# Nanobody designs against a Eubacteriales STAS domain-containing protein

The target is a STAS domain-containing protein from Eubacteriales, possibly a single domain of it.

Target sequence: MIYTQVLGGNSKVYIKVKGYLNNNEIKTFVNDYRDKIKGIKTSKYNLIIDVDPFDADNFSDIKNVCMMFYKTGYKKIYLIDPNNYIMSNIKLNPIEKKMFLKAVKIVNSDLDIK

Starting nanobody, numbered sequentially along the chain: QVQLVESGGGLVQPGGSLRLSCVASGFTDSPTFANWFRQAPGKEREFVAGVYLPRDEIYYADSVKGRFTVSRDDAKNTVYLQMNSLKPEDTGVYYCKRVNVRTGMTLWGQGTQVTVSS

Folding the sequences together gives this model.
């Protein structure tokens, strides 16, 4: 599953990923995400991506979701990925990897986020 | 050296039950997902159910929730899929898959045929 929460009181958008992601769940998530962020100034918000162990139909679709987050224009993007699962499974060429690490701060837990 | 072997498929009537087994032979690294997939003729392979073995976290596709149950026997290195209230649309080849979430290493079984027909 993958889902969005907007925490307006803390200026955070929270994304949770776990279990299995089929192609239909990714489509539903993208529509729900876009709807939920319509009314906020995303440049004032932090994005928190919280990754539990998961498997997916297509990891190229996961890469496209990551690019959508980048293009949304957040203040800061945090990736909670203590097992390094995203970086191990999303196939980034060296240029893409450099852009990703410039835009995203990888942390081990929500406690590392201010 | 590591192989996954599915068994327990067969022909059943609608409303019937089957129990599939997936035996892993050889060494398997933790942490691992153990997942079940199925493929009907002319369709793409689809996720059915799975378990994240270290935390016993079980996930189901919406189409099988309440009818199918994942279980395991760690002593036999086996994962089971109990399929109840079977429907014709459950017909297909059922595959087990193991994914090491640290390394991305993936193993597939050869599949077992399930046919639900009156």
């Amino acid at each position: 599953m993958i889902y969005t929460q907007v925490l307006g009181g803390n200026s955070k958008v929270y994304i949770k990923v776990k279990g299995y992601l089929n192609n239909n769940e990714i489509k539903t998530f993208v529509n729900d995400y876009r709807d939920k962020i319509k009314g906020i100034k995303t440049s004032k918000y932090n994005l928190i991506i919280d990754v539990d162990p998961f498997d997916a139909d297509n990891f190229s679709d996961i890469k496209n979701v990551c690019m959508m987050f980048y293009k949304t224009g957040y203040k800061k993007i945090y990736l909670i990925d203590p097992n390094n699962y995203i970086m191990s499974n999303i196939k980034l060429n060296p240029i893409e990897k450099k852009m990703f690490l410039k835009a995203v701060k990888i942390v081990n837990s929500d406690l590392d986020i201010k | 050296q590591v192989q996954l072997v599915e068994s327990g498929g067969g022909l059943v009537q609608p409303g019937g039950s089957l129990r599939l087994s997936c035996v892993a032979s050889g060494f398997t690294d933790s942490p691992t997902f153990a997942n079940w997939f199925r493929q009907a003729p002319g369709k793409e392979r689809e996720f059915v159910a799975g378990v994240y073995l270290p935390r016993d976290e079980i996930y189901y596709a919406d189409s099988v929730k309440g009818r199918f149950t994942v279980s395991r026997d760690d002593a036999k290195n086996t994962v089971y899929l109990q399929m109840n209230s079977l429907k014709p649309e459950d017909t297909g080849v059922y595959y087990c898959k193991r994914v090491n979430v640290r390394t991305g290493m993936t193993l597939w079984g050869q599949g077992t045929q399930v046919t639900v027909s009156s």

All structures and outcomes here are computed predictions, and none has been tested by experiment.

Design 1. The swap is tyrosine in place of Arg55, a binder CDR2 residue that forms a salt bridge with target Asp52. The predicted verdict is strongly destabilizing for binding, and the starting design remains the current lead. The variant has no reliable bound position, so its contacts are unknown. Tyrosine is uncharged, and losing the positive partner for Asp52 is the likely cost.

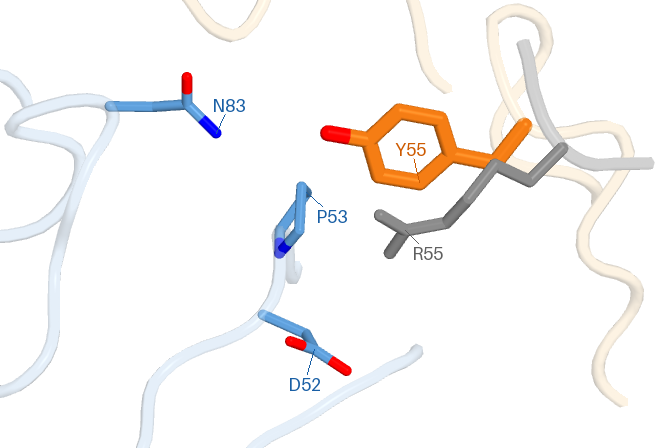
Tyrosine (orange) in place of binder Arg55 (gray), with target Asp52, Pro53 and Asn83 in blue. Here and below, any dashes link polar atoms that lie close in one sampled model; only those that persist from model to model count as bonds in the text.

Design 2. Aspartate goes in place of Tyr52, which rests against target Pro53 from the binder's CDR2. Bearing this swap, the binder is predicted to bind less strongly than the current lead, so Tyr52 stays. The complex is too uncertain to assign new contacts. Aromatic rings stack well on proline, and a short, charged side chain is probably a poor substitute.

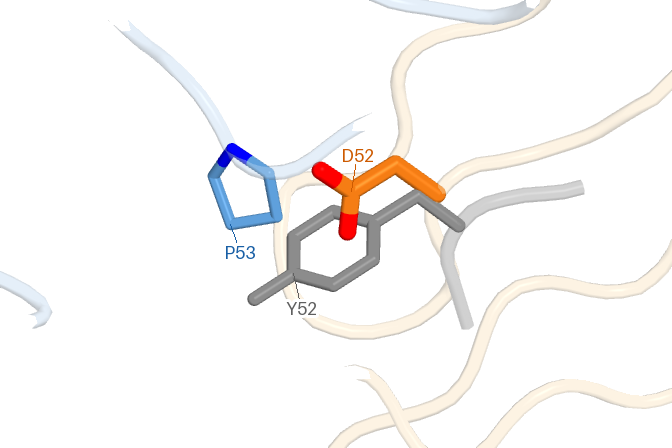
Aspartate in place of binder Tyr52, beside target Pro53.

Design 3. This design puts lysine in place of Asn35 and glutamate in place of Tyr52. In the current lead, Asn35 of CDR1 hydrogen-bonds to target Asp55, while Tyr52 lies on target Pro53. In terms of predicted binding, the pair is a large step backward, and neither swap is kept. No dependable arrangement emerges. Lysine could in principle pair with Asp55 but may be too long here, and glutamate offers Pro53 no ring. The two effects cannot be separated.

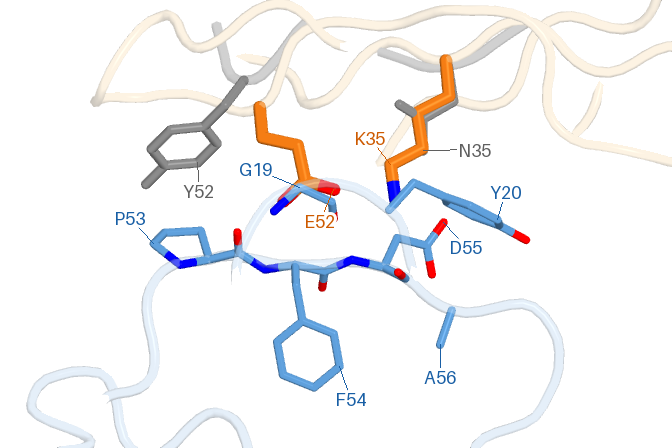
Lysine in place of binder Asn35 and glutamate in place of Tyr52, overlaid on the current lead's pose, with target Gly19, Tyr20, Pro53, Phe54 and Asp55.

Design 4. The swap is alanine in place of Tyr52, the binder's ring against target Pro53. After this change, the binder is expected to show a large loss in affinity relative to the current lead, which stands. Its placement on the target is unresolved. Alanine removes the ring without adding charge, which suggests that the tyrosine's packing matters in itself.

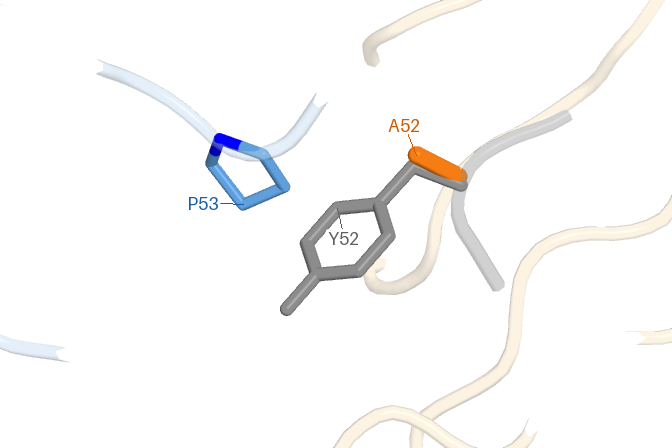
Alanine in place of binder Tyr52, overlaid on the current lead's pose beside target Pro53.

Design 5. Leucine goes in place of Tyr59 in CDR2, and isoleucine in place of Val99 in CDR3. Tyr59 lies against target Lys18 and Gly19, whereas Val99 only grazes target Asp55 and Tyr85. These swaps, applied together, yield a much looser binder in the prediction and are dropped. The new contacts cannot be read with confidence. Leucine may fit poorly where a flat ring lay over glycine, though the isoleucine could also contribute.

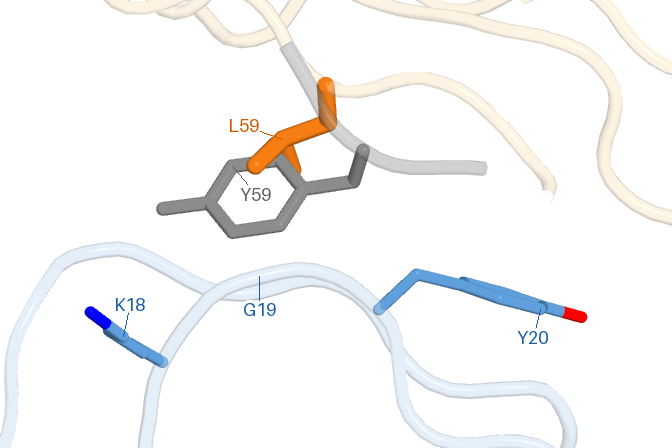
Leucine in place of binder Tyr59, with target Lys18, Gly19 and Tyr20.

Design 6. The swap is leucine in place of Val101, a CDR3 residue nestled against target Pro53 and Tyr85. For this design, computed binding is lower than for the current lead, so valine stays. There is no trustworthy pose to inspect. Both side chains are hydrophobic, so the likely issue is shape: leucine reaches farther and branches later than compact valine.

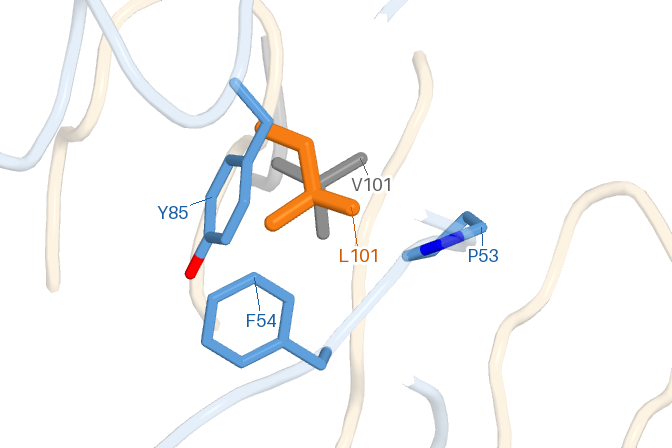
Leucine in place of binder Val101, with target Pro53, Phe54 and Tyr85.

Design 7. Tryptophan goes in place of Tyr52, changing the ring that meets target Pro53. The modelled verdict is destabilizing for binding, and the current lead is unchanged. Where the new ring would sit is uncertain. Being aromatic is apparently not enough at this position, and tyrosine's size or its hydroxyl may matter too.

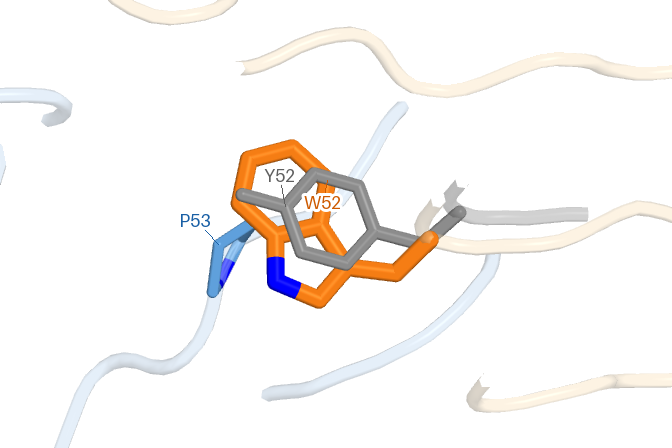
Tryptophan in place of binder Tyr52, beside target Pro53.

Design 8. This design puts methionine in place of Phe33 and arginine in place of Val99. Phe33, in CDR1, contacts target Gly19, Pro53 and Phe54, while Val99 just brushes target Asp55 and Tyr85. Bearing both swaps, the binder is predicted to bind more strongly and becomes the current lead. Met33 retains Gly19 and Phe54 but gives up Pro53, which binder Arg55 now leans on. Arg99 lies against target Asp55 and Phe59, forms a salt bridge with Asp55 and hydrogen-bonds to target Asn89. A long, positive side chain plausibly reaches polar partners that valine could not, and flexible methionine may ease the fit. Neither swap is tested alone, so the credit belongs to the pair.

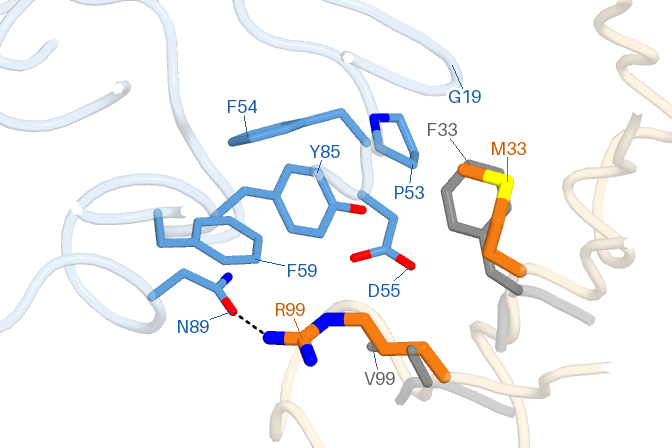
Methionine in place of binder Phe33 and arginine in place of Val99, with target Gly19, Pro53, Phe54, Asp55, Phe59, Tyr85 and Asn89.

Design 9. Aspartate goes in place of Tyr52, now in a binder carrying Met33 and Arg99. The tyrosine still rests on target Pro53. In terms of predicted binding, the swap is a large step backward from the current lead and is discarded. The variant finds no convincing position on the target. The contacts gained through Arg99 apparently do not make the ring dispensable.

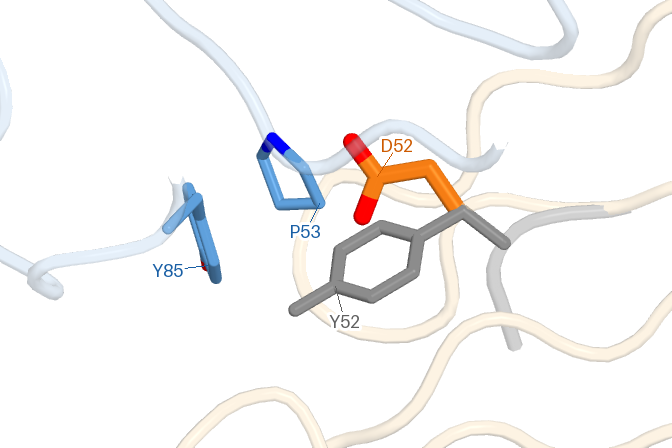
Aspartate in place of binder Tyr52, with target Pro53 and Tyr85.

Design 10. The swap is isoleucine in place of Tyr59, which covers target Lys18 and Gly19. After it, the binder is expected to show a large loss in affinity, so the current lead holds. The bound geometry is unclear. This time position 59 changes alone, and the result suggests that a branched hydrophobic side chain cannot stand in for the broad face of tyrosine.

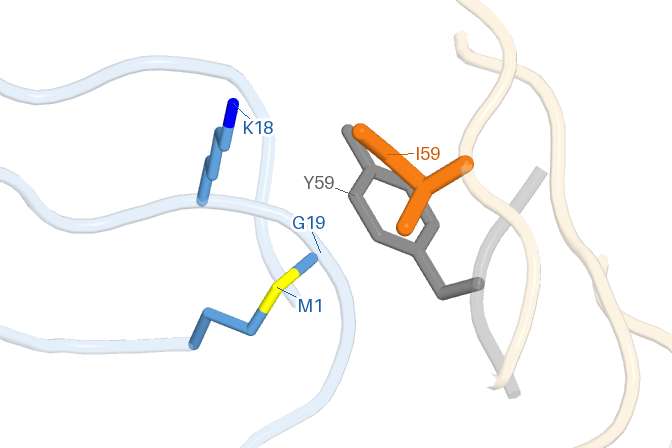
Isoleucine in place of binder Tyr59, with target Met1, Lys18 and Gly19.

Design 11. Arginine goes in place of Tyr59, at the same contact with target Lys18 and Gly19. This swap, applied to the current lead, yields a much looser modelled binder and is not kept. No contacts can be reliably assigned. Repulsion from Lys18 is possible, but the designs with uncharged leucine and isoleucine also fare badly, so loss of the ring is the simpler shared explanation.

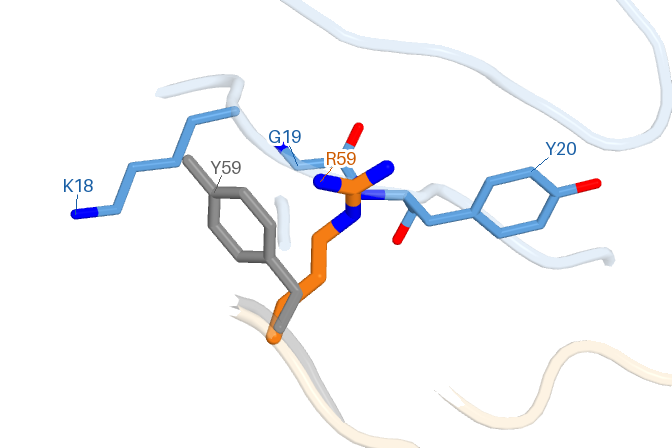
Arginine in place of binder Tyr59, overlaid on the current lead's pose, with target Lys18, Gly19 and Tyr20.

Design 12. The swap is asparagine in place of Pro31, a CDR1 residue with no consistent target contact. For this design, predicted binding is higher, and it becomes the current lead. Asn31 makes only glancing contact with target Tyr85, too little to explain the gain. Removing proline's backbone constraint may let the loop settle more favorably.

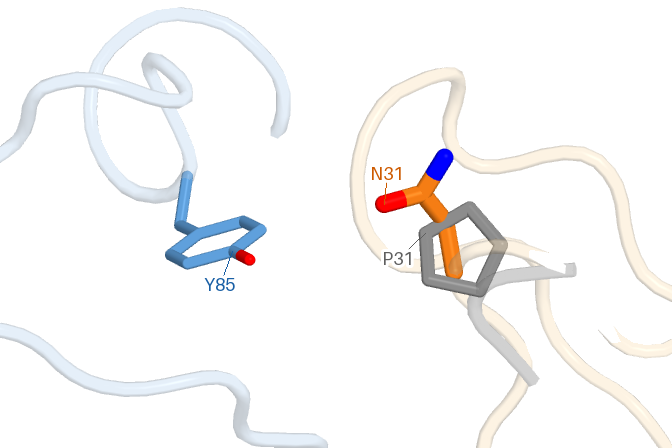
Asparagine in place of binder Pro31, beside target Tyr85.

Design 13. This design combines aspartate in place of Tyr52 with leucine in place of Val101. Both old residues touch target Pro53, and Val101 also meets target Tyr85. The computed verdict is strongly destabilizing for binding, and the current lead keeps both residues. The prediction gives no credible complex. Each swap was unfavorable alone, and together they probably disrupt the packing around Pro53.

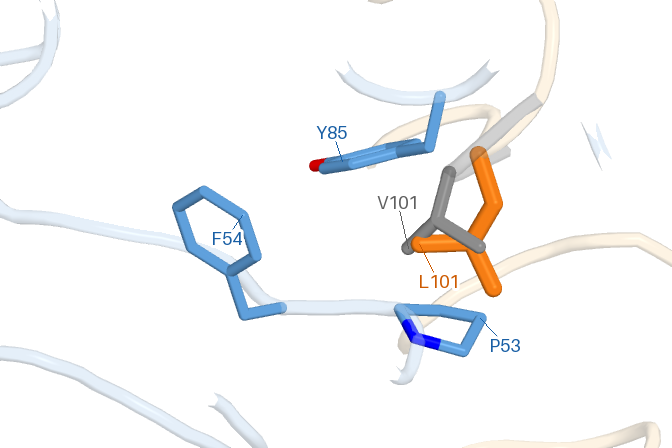
Leucine in place of binder Val101, shown with target Pro53, Phe54 and Tyr85.

Design 14. Glutamine goes in place of Met33, and leucine in place of Gly104 in CDR3. Met33 sits against target Gly19 and Phe54, while Gly104 scarcely reaches target Asn89. Bearing these swaps, the binder is predicted to bind less strongly than the current lead, and neither is carried forward. Gln33 still meets Phe54 and hydrogen-bonds to the backbone of target Gly19 and Asp55, and Leu104 rests on target Ser88. Binder Tyr59 picks up target Tyr20, and Arg99 bonds to the backbone of target Phe54. However, binder Asn35 loses its hydrogen bond to target Asp55, and the backbone of binder Arg102 loses its bond to target Ser88. Those losses, or the cost of burying a polar glutamine, may outweigh the additions. Either swap could be responsible.

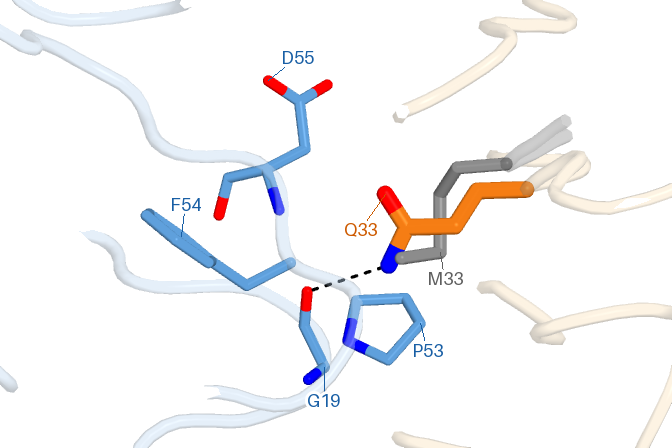
Glutamine in place of binder Met33, with target Gly19, Pro53, Phe54 and Asp55.

Design 15. The swap is valine in place of Arg102, a CDR3 residue whose backbone hydrogen-bonds to target Ser88. In terms of predicted binding, it is neither a clear gain nor a clear loss, so the current lead retains arginine. Val102 lies against target Tyr85, and the bond to Ser88 is no longer seen. The new packing may roughly offset the missing bond.

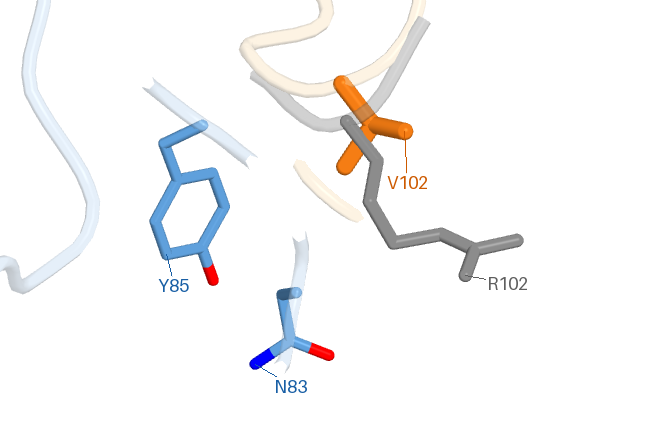
Valine in place of binder Arg102, with target Asn83 and Tyr85.

Design 16. Aspartate goes in place of Asn31, which only skims target Tyr85. After this swap, the binder is expected to show a gain in affinity, and it becomes the current lead. Asp31 hydrogen-bonds to Tyr85, and binder Arg102 now lies against the same tyrosine. Aspartate is about the size of asparagine, but its carboxylate is a stronger acceptor for a tyrosine hydroxyl, which likely turns a passing contact into a defined one.

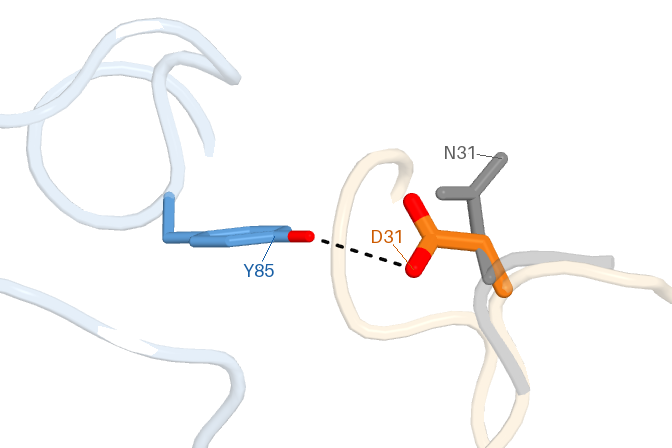
Aspartate in place of binder Asn31, beside target Tyr85.

The best design overall is design 16, with aspartate in place of Pro31, methionine in place of Phe33 and arginine in place of Val99. Its predicted binding is far better than that of the starting nanobody, and its interface is modelled with moderate confidence.

Final sequence: QVQLVESGGGLVQPGGSLRLSCVASGFTDSDTMANWFRQAPGKEREFVAGVYLPRDEIYYADSVKGRFTVSRDDAKNTVYLQMNSLKPEDTGVYYCKRRNVRTGMTLWGQGTQVTVSS

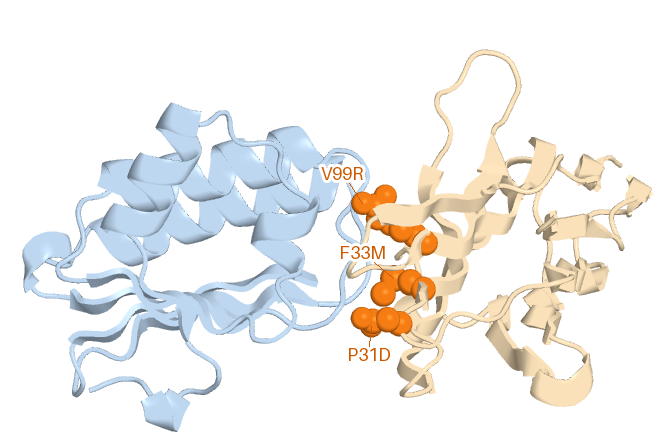
The whole final complex, with the target pale blue, the binder pale orange and the side chains that differ from the start as orange spheres.

The predictions favor a binder that meets the target's acidic loop with positive charge: binder Arg55 at target Asp52, and binder Lys97 and Arg99 at target Asp55, supported by a hydrogen bond from binder Asn35. They also favor closely matched packing, with tyrosine at binder position 52 on target Pro53, tyrosine at 59 over target Gly19, and compact valine at 101 against target Pro53 and Tyr85. Binder Met33, favored together with Arg99, covers target Gly19 and Phe54. Framework Phe37 and Phe47 rest on target Tyr20, although these, like Lys97, are never varied. At binder position 31 the preference is for a short hydrogen-bond acceptor facing target Tyr85, while position 102 tolerates arginine or valine.

The predictions argue against replacing binder Tyr52 or Tyr59, giving up the charge of Arg55, or lengthening Val101. They also caution that a design with added contacts can still fare worse when existing hydrogen bonds are lost.